Side-chain changes in a nanobody against a DUF1858 protein

Our target is a DUF1858 domain-containing protein from Chloroflexota: MAFSINSKLGDLIANEQAKAVLEKHLPGMSTHPQLAMAKGMTLKMIAAFPQAGLSPDKLKAIDEDLQKIA

Our starting binder is this nanobody, numbered sequentially along its chain: QVQLVESGGGLVQAGGSLTLSCVASGRISSSYMMGWFRQAPGKEREFVAAIPLSSSDTNYADSVKGRFTISRDDAKNTVYLQMNSLKPEETAVYYCAAIGLSYRDYPFFFEFYWGQGTQVTVSS

Folding the sequences together gives this model.
């Protein structure tokens, strides 16, 4: 299954390789206390918040790493 | 203080439609999103749809894509959820939310402001 910045956070956390990509770029994300509430959101959605610090370059780097997962 | 008041819930037959409204009062930062969550009996509150206050980039849970539409009317400080082709499993209390984001010990931390909820019951 292909992963991207449009994948639901819950799907990324459920896959060990995608979870590792999240932890590489966003340390602490896989143990986030609000994950149950946020699992239906995507990184692309969260990037719309200015406070997220998810610049286009960072989103691209995450997306490229996710695409490497077979 | 931000106050959110939902309306438009009710009883509807499967395949029917409802429009939910959420009127916001008080000041909400333009960096927030408005959204809808729902909670069925015995289940966790789950994401349904959101729309940023700064754009029209909508987001939907996969289970409602193509059937639900979120929109807003900035002049009225109102967010709408149009729900079409309703299914019995969509029976729940629907909550309007104002969703903010801040930084803490995690990459980010969601700040939620909730309405009181409106009941939607879809009969078979």
């Amino acid at each position: 299954m292909a992963f991207s910045i449009n994948s639901k956070l819950g799907d990324l956390i459920a896959n060990e390789q995608a979870k590792a990509v999240l932890e590489k770029h966003l340390p602490g994300m896989s143990t986030h206390p609000q994950l149950a509430m946020a699992k239906g959101m995507t990184l692309k959605m969260i990037a719309a918040f200015p406070q997220a610090g998810l610049s286009p370059d960072k989103l691209k780097a995450i997306d490229e790493d996710l695409q490497k997962i077979a | 203080q931000v106050q959110l008041v939902e309306s438009g819930g009710g009883l509807v037959q499967a395949g029917g439609s409802l429009t939910l409204s959420c009127v916001a009062s008080g000041r909400i930062s333009s960096s927030y999103m408005m959204g809808w969550f729902r909670q069925a009996p015995g289940k966790e509150r789950e994401f349904v749809a959101a729309i940023p206050l700064s754009s029209s980039d909508t987001n939907y849970a996969d289970s409602v894509k193509g059937r639900f539409t979120i929109s807003r009317d900035d002049a009225k400080n109102t967010v709408y959820l149009q729900m079409n082709s309703l299914k019995p499993e969509e029976t729940a209390v629907y909550y309007c939310a104002a969703i903010g984001l801040s930084y803490r010990d995690y990459p980010f931390f969601f700040e939620f402001y909730w309405g009181q909820g409106t009941q939607v019951t879809v009969s078979s």

Nothing here is measured experimentally; the structures and the effects on binding are all computational predictions.

1. We begin with Y106F and F112Y, both in the binder's CDR3 loop, and the calculation disfavors the pair. F106 keeps the old contacts with target H32 and P33 and adds G28. Y112 still meets target M37 but loses M41, and binder R45 also leaves M37. A hydroxyl may sit poorly beside these methionines, though neither substitution is isolated. The starting design remains the incumbent, our best so far.

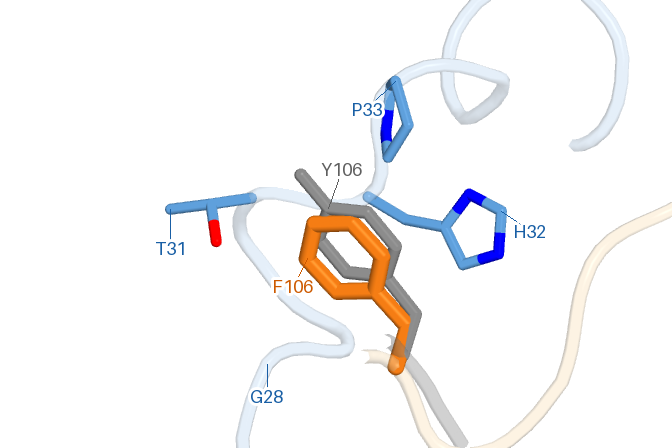
Y106F near target G28, T31, H32 and P33, with the old side chain gray, the new one orange and target residues blue. Only one of the repeated predictions is pictured each time, with dashes for its possible hydrogen bonds; a bond that most other predictions lack is treated as absent in the text.

2. Next is N59K in CDR2, and the calculation is indifferent to it. Lysine lies against target M45, as asparagine does. Elsewhere the binder gains contacts with target M41 and H32 and gives up others with P50, M45 and M37, so the changes may simply cancel. We keep N59.

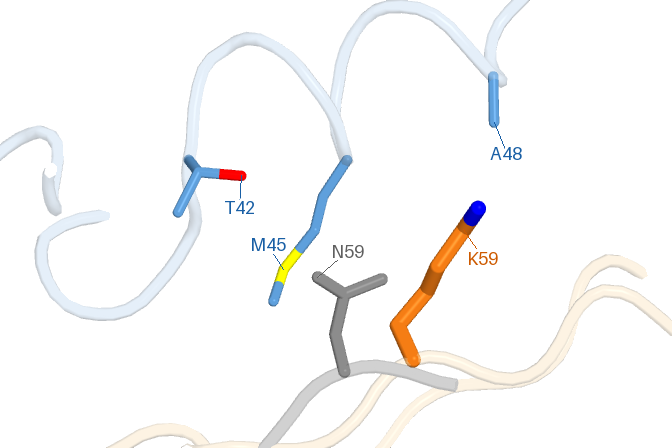
N59K beside target T42, M45 and A48.

3. F112L, in CDR3, is disfavored. Phenylalanine spans target M37 and M41, whereas leucine reaches only M37, and binder framework residues F37 and R45 lose their hold on that methionine. The broad ring probably helps this hydrophobic cluster fit together, and it stays.

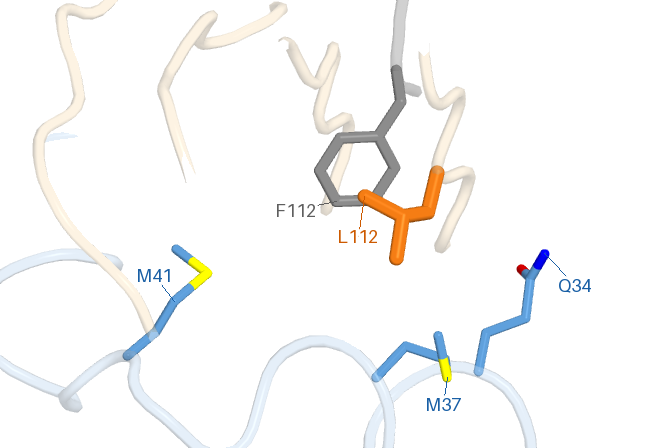
F112L with target Q34, M37 and M41.

4. Now consider P107R in CDR3, which the calculation favors. Proline rests on target L26, while arginine lies against G28 and hydrogen-bonds to T31. The pose shifts too: binder Y106 leaves target H32 and P33, and binder F108 forms a backbone-to-backbone hydrogen bond with target P27. Removing proline's ring may let the loop settle differently, so the gain need not come from charge. This variant becomes the incumbent.

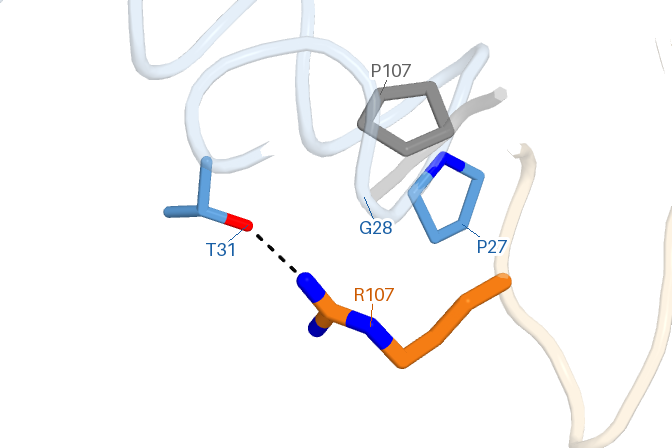
P107R near target P27, G28 and T31, with the old binder laid onto the new pose.

5. F108Y and F110L come together in CDR3, and the variant is favored. Y108 keeps the ring's contacts with target L26, P27, M29 and A52 and adds a hydrogen bond to the A52 backbone. The smaller L110 gives up target L9 and A38 but retains M29, I46 and H32, including its backbone hydrogen bond to H32. The added bond is a plausible explanation, although we cannot separate the substitutions. Both are carried forward.

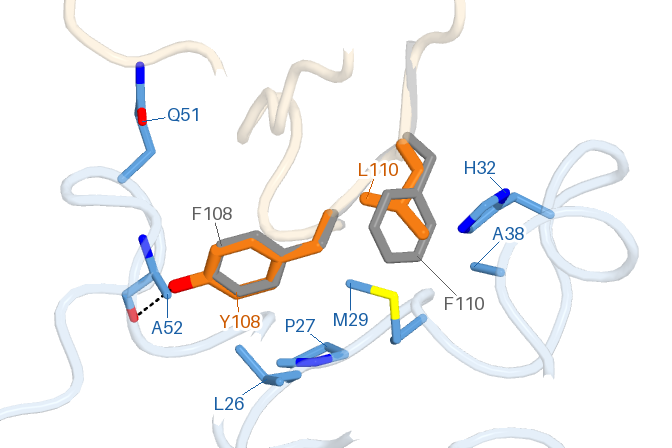
F108Y and F110L among target L26, P27, M29, H32, A38, Q51 and A52.

6. Combining P52I in CDR2 with Y106K and L110H in CDR3 gives a strongly disfavored variant. I52 makes firmer contact with target A48, and binder position 106 still only grazes target P27. H110 trades target I46 for L35, while binder R107 and F112 lose target G28 and M37, respectively. A polar imidazole in a largely hydrophobic site is one suspect among the three changes. The incumbent stands.

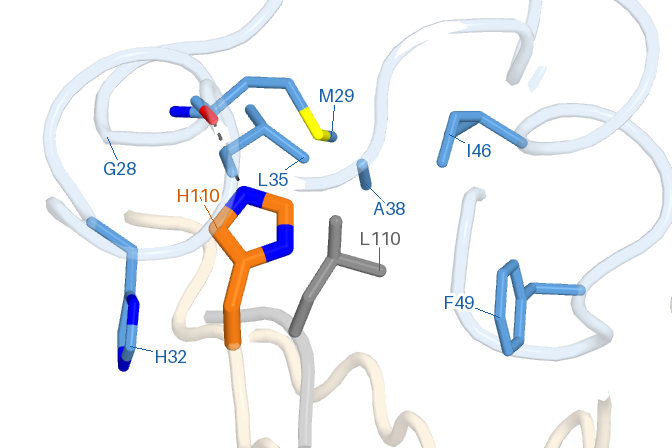
L110H with target M29, H32, L35, A38, I46 and F49.

7. With D105S and F109Y in CDR3, the calculation shows no clear preference. Neither aspartate nor serine at 105 has a lasting contact with the target. Y109 sits more firmly against target H32 than phenylalanine does, but this brings no evident predicted benefit, and neither substitution is kept.

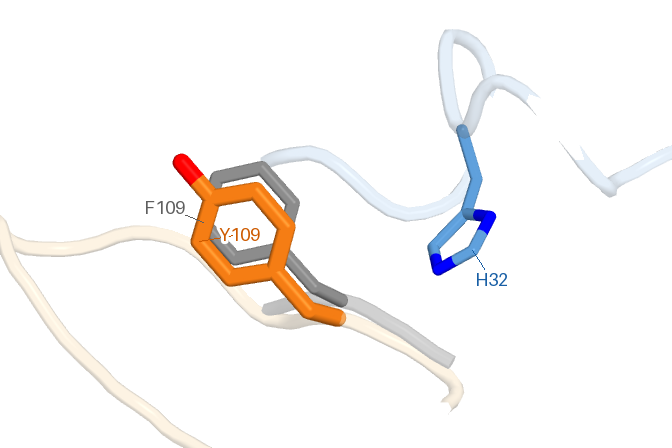
F109Y beside target H32.

8. L110G removes a CDR3 side chain altogether, and the calculation strongly disfavors it. Leucine's contacts with target M29, H32 and I46 disappear, along with the backbone hydrogen bond, leaving glycine just brushing target Q34. Binder L101 turns from target Q51 toward L35 and I46, perhaps partly filling the vacancy. This single substitution suggests that position 110 needs a side chain to occupy the site, so L110 stays.

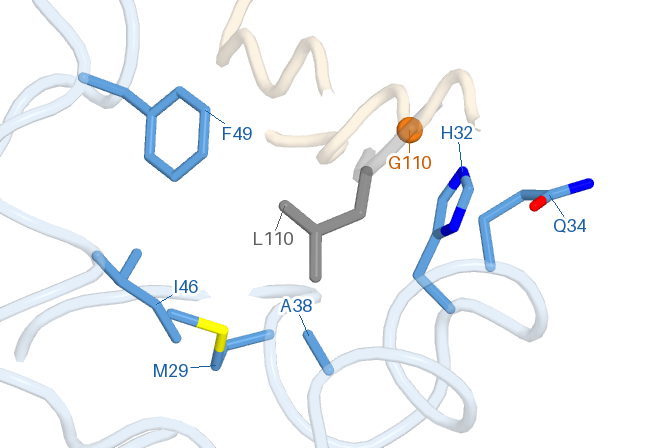
L110G with target M29, H32, Q34, A38, I46 and F49.

9. The CDR3 trio I99F, L101Y and Y108F is disfavored by a wide margin. F99 meets the same target residues as isoleucine, M41 and F49. Y101 leaves target Q51 and extends to M29 and I46, while F108 loses target L26, P27 and A52 and the hydrogen bonds to the last two. Larger rings may crowd the loop into a different arrangement. None of the three is retained.

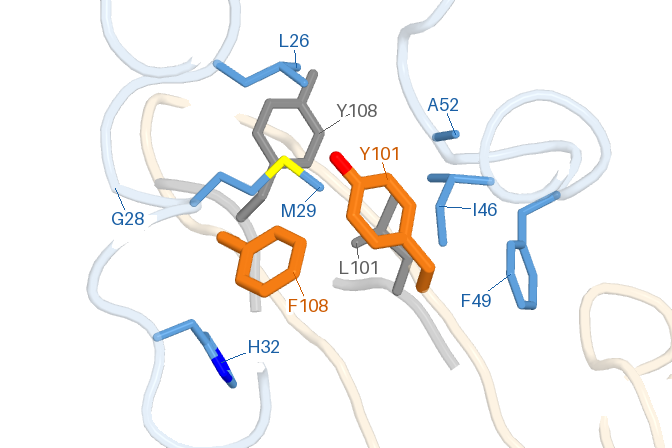
Y108F and L101Y among target L26, G28, M29, H32, I46, F49 and A52.

10. L110D puts a negative charge into CDR3 and is heavily disfavored. Aspartate hydrogen-bonds to target H32 but loses M29 and I46, and binder I99 comes away from target M41. That bond probably cannot repay the lost hydrophobic contact and the cost of stripping water from a carboxylate. We stay with leucine.

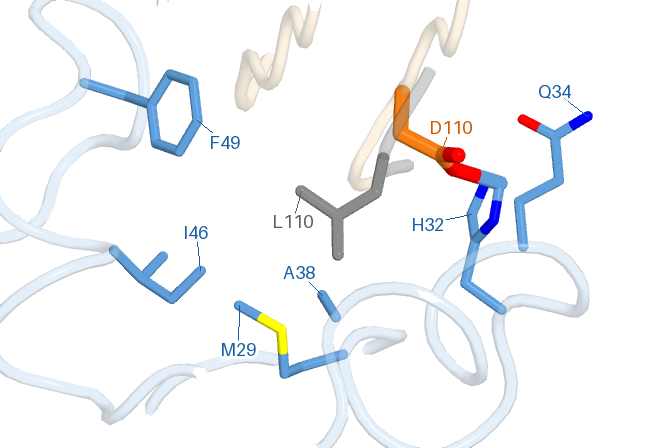
L110D with target M29, H32, Q34, A38, I46 and F49.

11. Pairing D57V in CDR2 with F109Y in CDR3 leaves the prediction essentially unchanged. Position 57 has no persistent target contact with either side chain. Y109 again leans on target H32, and again the closer contact appears to count for little. The incumbent remains.

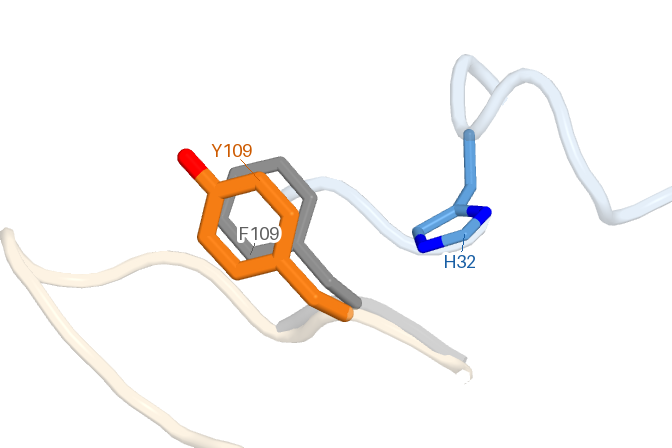
F109Y next to target H32.

12. Taken alone, L101Y in CDR3 is strongly disfavored by the calculation. Tyrosine keeps target F49, Q51 and A52, adds M29 and I46, and gains a backbone hydrogen bond to Q51. But look at binder Y108, which loses both its contact and its hydrogen bond with target A52. The larger ring seems to displace its neighbor, so extra contacts at one position can cost the interface overall. L101 stays.

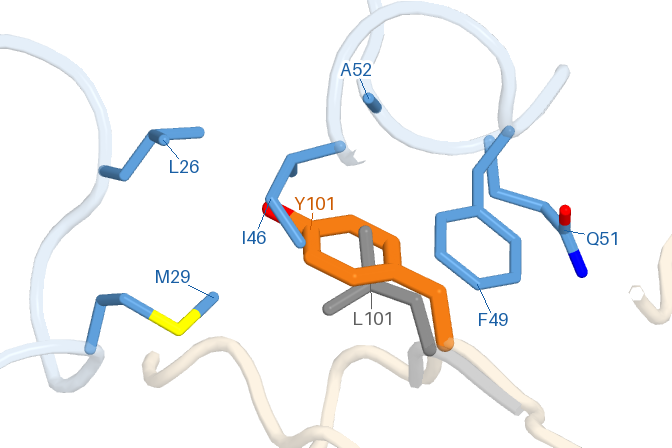
L101Y among target L26, M29, I46, F49, Q51 and A52.

13. S54W in CDR2, with F109S and L110F in CDR3, comes out about level with the incumbent. W54 spreads over target A48, F49 and P50, which serine scarcely reaches, while S109 has no stable contact. F110 keeps target M29 and I46 and exchanges H32 for L9 and A38. Either hydrophobic residue seems workable at 110, although gains and losses could be masking each other. We carry nothing forward.

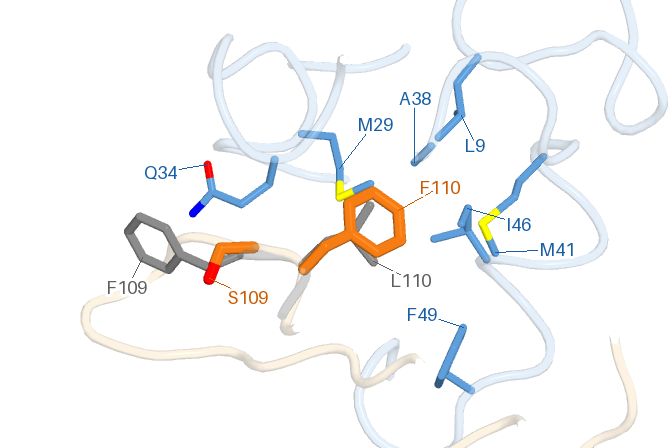
L110F and F109S with target L9, M29, Q34, A38, M41, I46 and F49.

14. The calculation neither favors nor disfavors I99V, G100Y and R107D, all in CDR3. V99 retains target F49 but loses M41. Y100 gains a hydrogen bond to target Q51 as binder S31 loses its own. D107 lies against target G28 just as arginine does, hinting that positive charge is not essential there. The incumbent is unchanged.

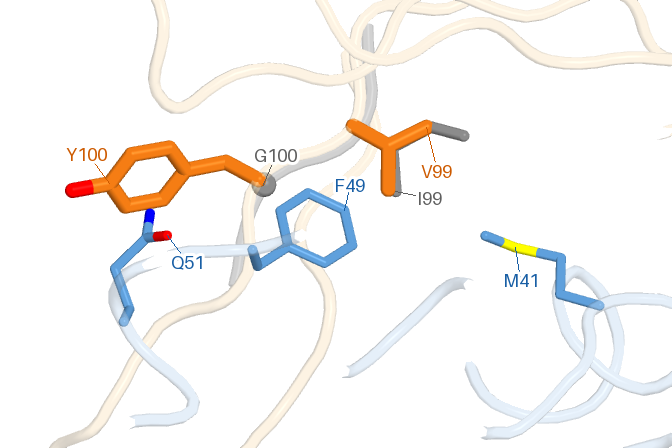
I99V and G100Y beside target M41, F49 and Q51.

15. For Y106N, Y108F and L110Y in CDR3, the result is a strongly disfavored variant. N106 stays at the fringe of the interface. F108 loses target P27 and A52 and the hydrogen bonds to both. Y110 bonds to the backbone of target M29 but gives up leucine's close fit against M29 and I46. Disturbing both 108 and 110 probably explains the drop, though we cannot apportion it, and the variant is set aside.

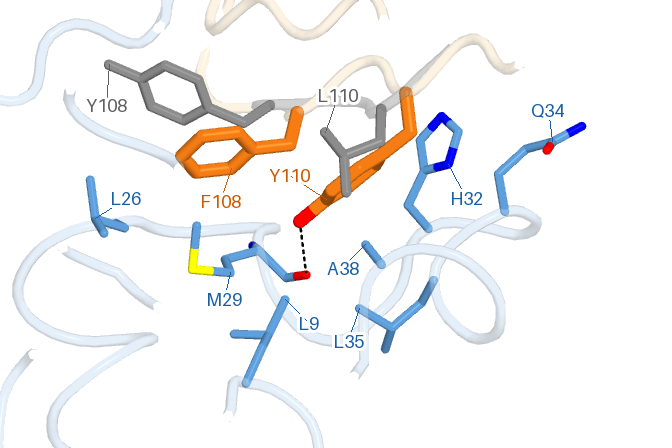
Y108F and L110Y among target L9, L26, M29, H32, Q34, L35 and A38.

16. R107N with Y108Q, again in CDR3, is disfavored. N107 keeps target G28 and adds P27. Q108 preserves the backbone hydrogen bond to target P27 but none of the ring's contacts with L26, P27, M29 and A52, nor the bond to A52. Losing that aromatic surface is the likelier cause, and we keep R107 and Y108.

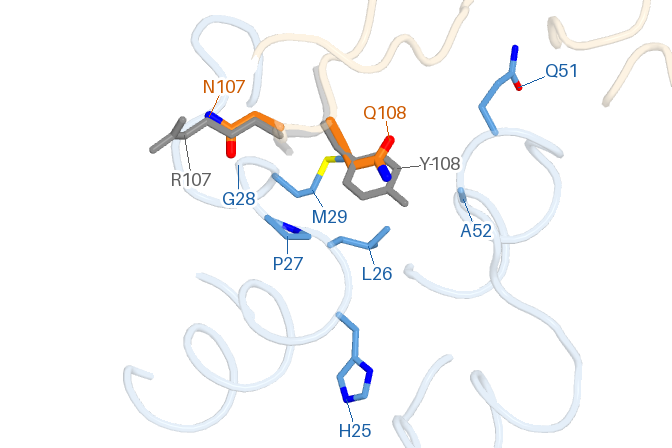
Y108Q and R107N with target H25, L26, P27, G28, M29, Q51 and A52.

17. M33V in CDR1, D57V in CDR2 and R104S in CDR3 are together favored by the calculation. In the incumbent, M33 meets only target F49; V33 meets M45 as well. Binder A50 and P52 also close onto target M45, and P52 onto A48, although binder F47 leaves M45 and L110 loses its hydrogen bond to target H32. V57 just skims target M45, and position 104 has no steady contact before or after. The shorter valine at 33 may let CDR2 approach, but removing two charges could also matter. All three enter the new incumbent.

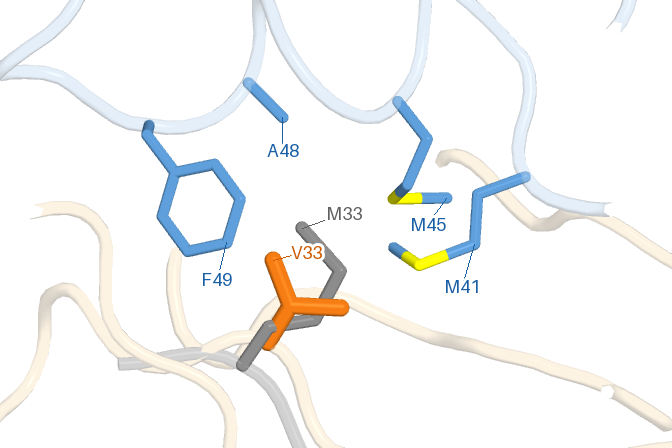
M33V beside target M41, M45, A48 and F49.

18. Y32W in CDR1 and P52S in CDR2 make little difference to the calculation. W32 gains a glancing contact with target F49. S52 has a looser hold than proline on target M45 and A48, and binder A50 loses M45. The contacts do not explain why these losses cost so little. Neither substitution is adopted.

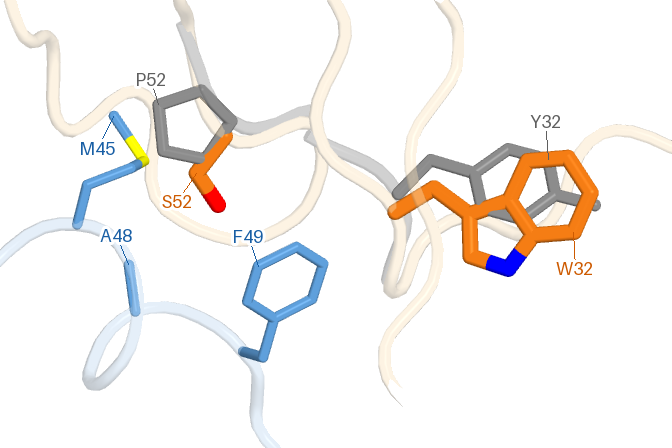
P52S and Y32W near target M45, A48 and F49.

19. V33P, in CDR1, is strongly disfavored. Valine sits against target M45 and F49, but with proline the binder cannot be placed reliably, so we have no new contacts to interpret. Proline restricts the backbone and lacks an amide hydrogen, which might distort the strand beneath this surface. V33 stays.

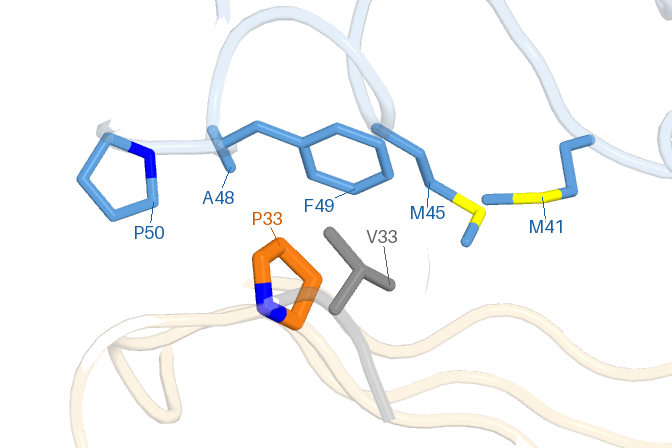
V33P with target M41, M45, A48, F49 and P50.

The best design overall carries M33V, D57V, R104S, P107R, F108Y and F110L: QVQLVESGGGLVQAGGSLTLSCVASGRISSSYVMGWFRQAPGKEREFVAAIPLSSSVTNYADSVKGRFTISRDDAKNTVYLQMNSLKPEETAVYYCAAIGLSYSDYRYFLEFYWGQGTQVTVSS

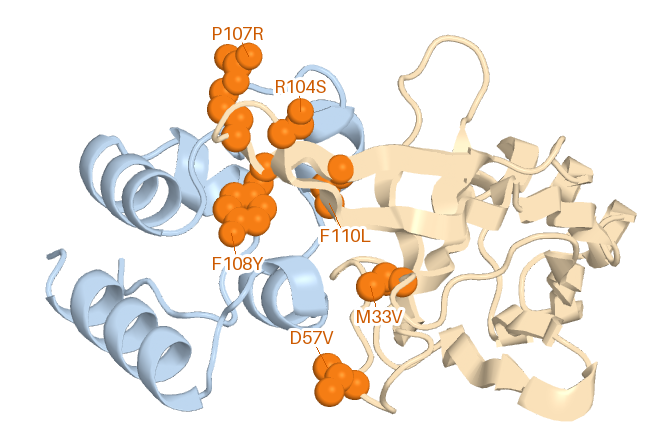
The whole final complex, with the target pale blue, the binder pale orange and side chains that differ from the start as orange spheres.

The calculation strongly favors this design over the starting nanobody, and its predicted interface is moderately confident.

So what does this target want? The predictions favor well-fitted hydrophobic side chains, especially in CDR3. At binder position 108 they favor tyrosine, lying across target L26, P27, M29 and A52. At 110 they favor leucine, with phenylalanine apparently tolerated, to cover target M29 and I46. At 101 they favor leucine, which meets target F49, Q51 and A52 while leaving room for Y108. At 107 arginine is preferred to proline, possibly because of loop shape.

The target's other methionines support the rest of the modelled interface. Binder F112 and framework F37, R45 and W114 gather around target M37, and binder F47 and I99 meet target M41. Binder V33, favored together with V57 and S104, joins A50 and P52 against target M45. Position 109 appears permissive.

The predictions argue against glycine or aspartate at 110, tyrosine at 101, leucine at 112 and proline at 33. Less directly, the combined variants warn against polar rings at 110 and against replacing Y108. Above all, the predictions favor preserving the hydrophobic fit at 101, 108 and 110 over adding hydrogen bonds or bulk at its expense.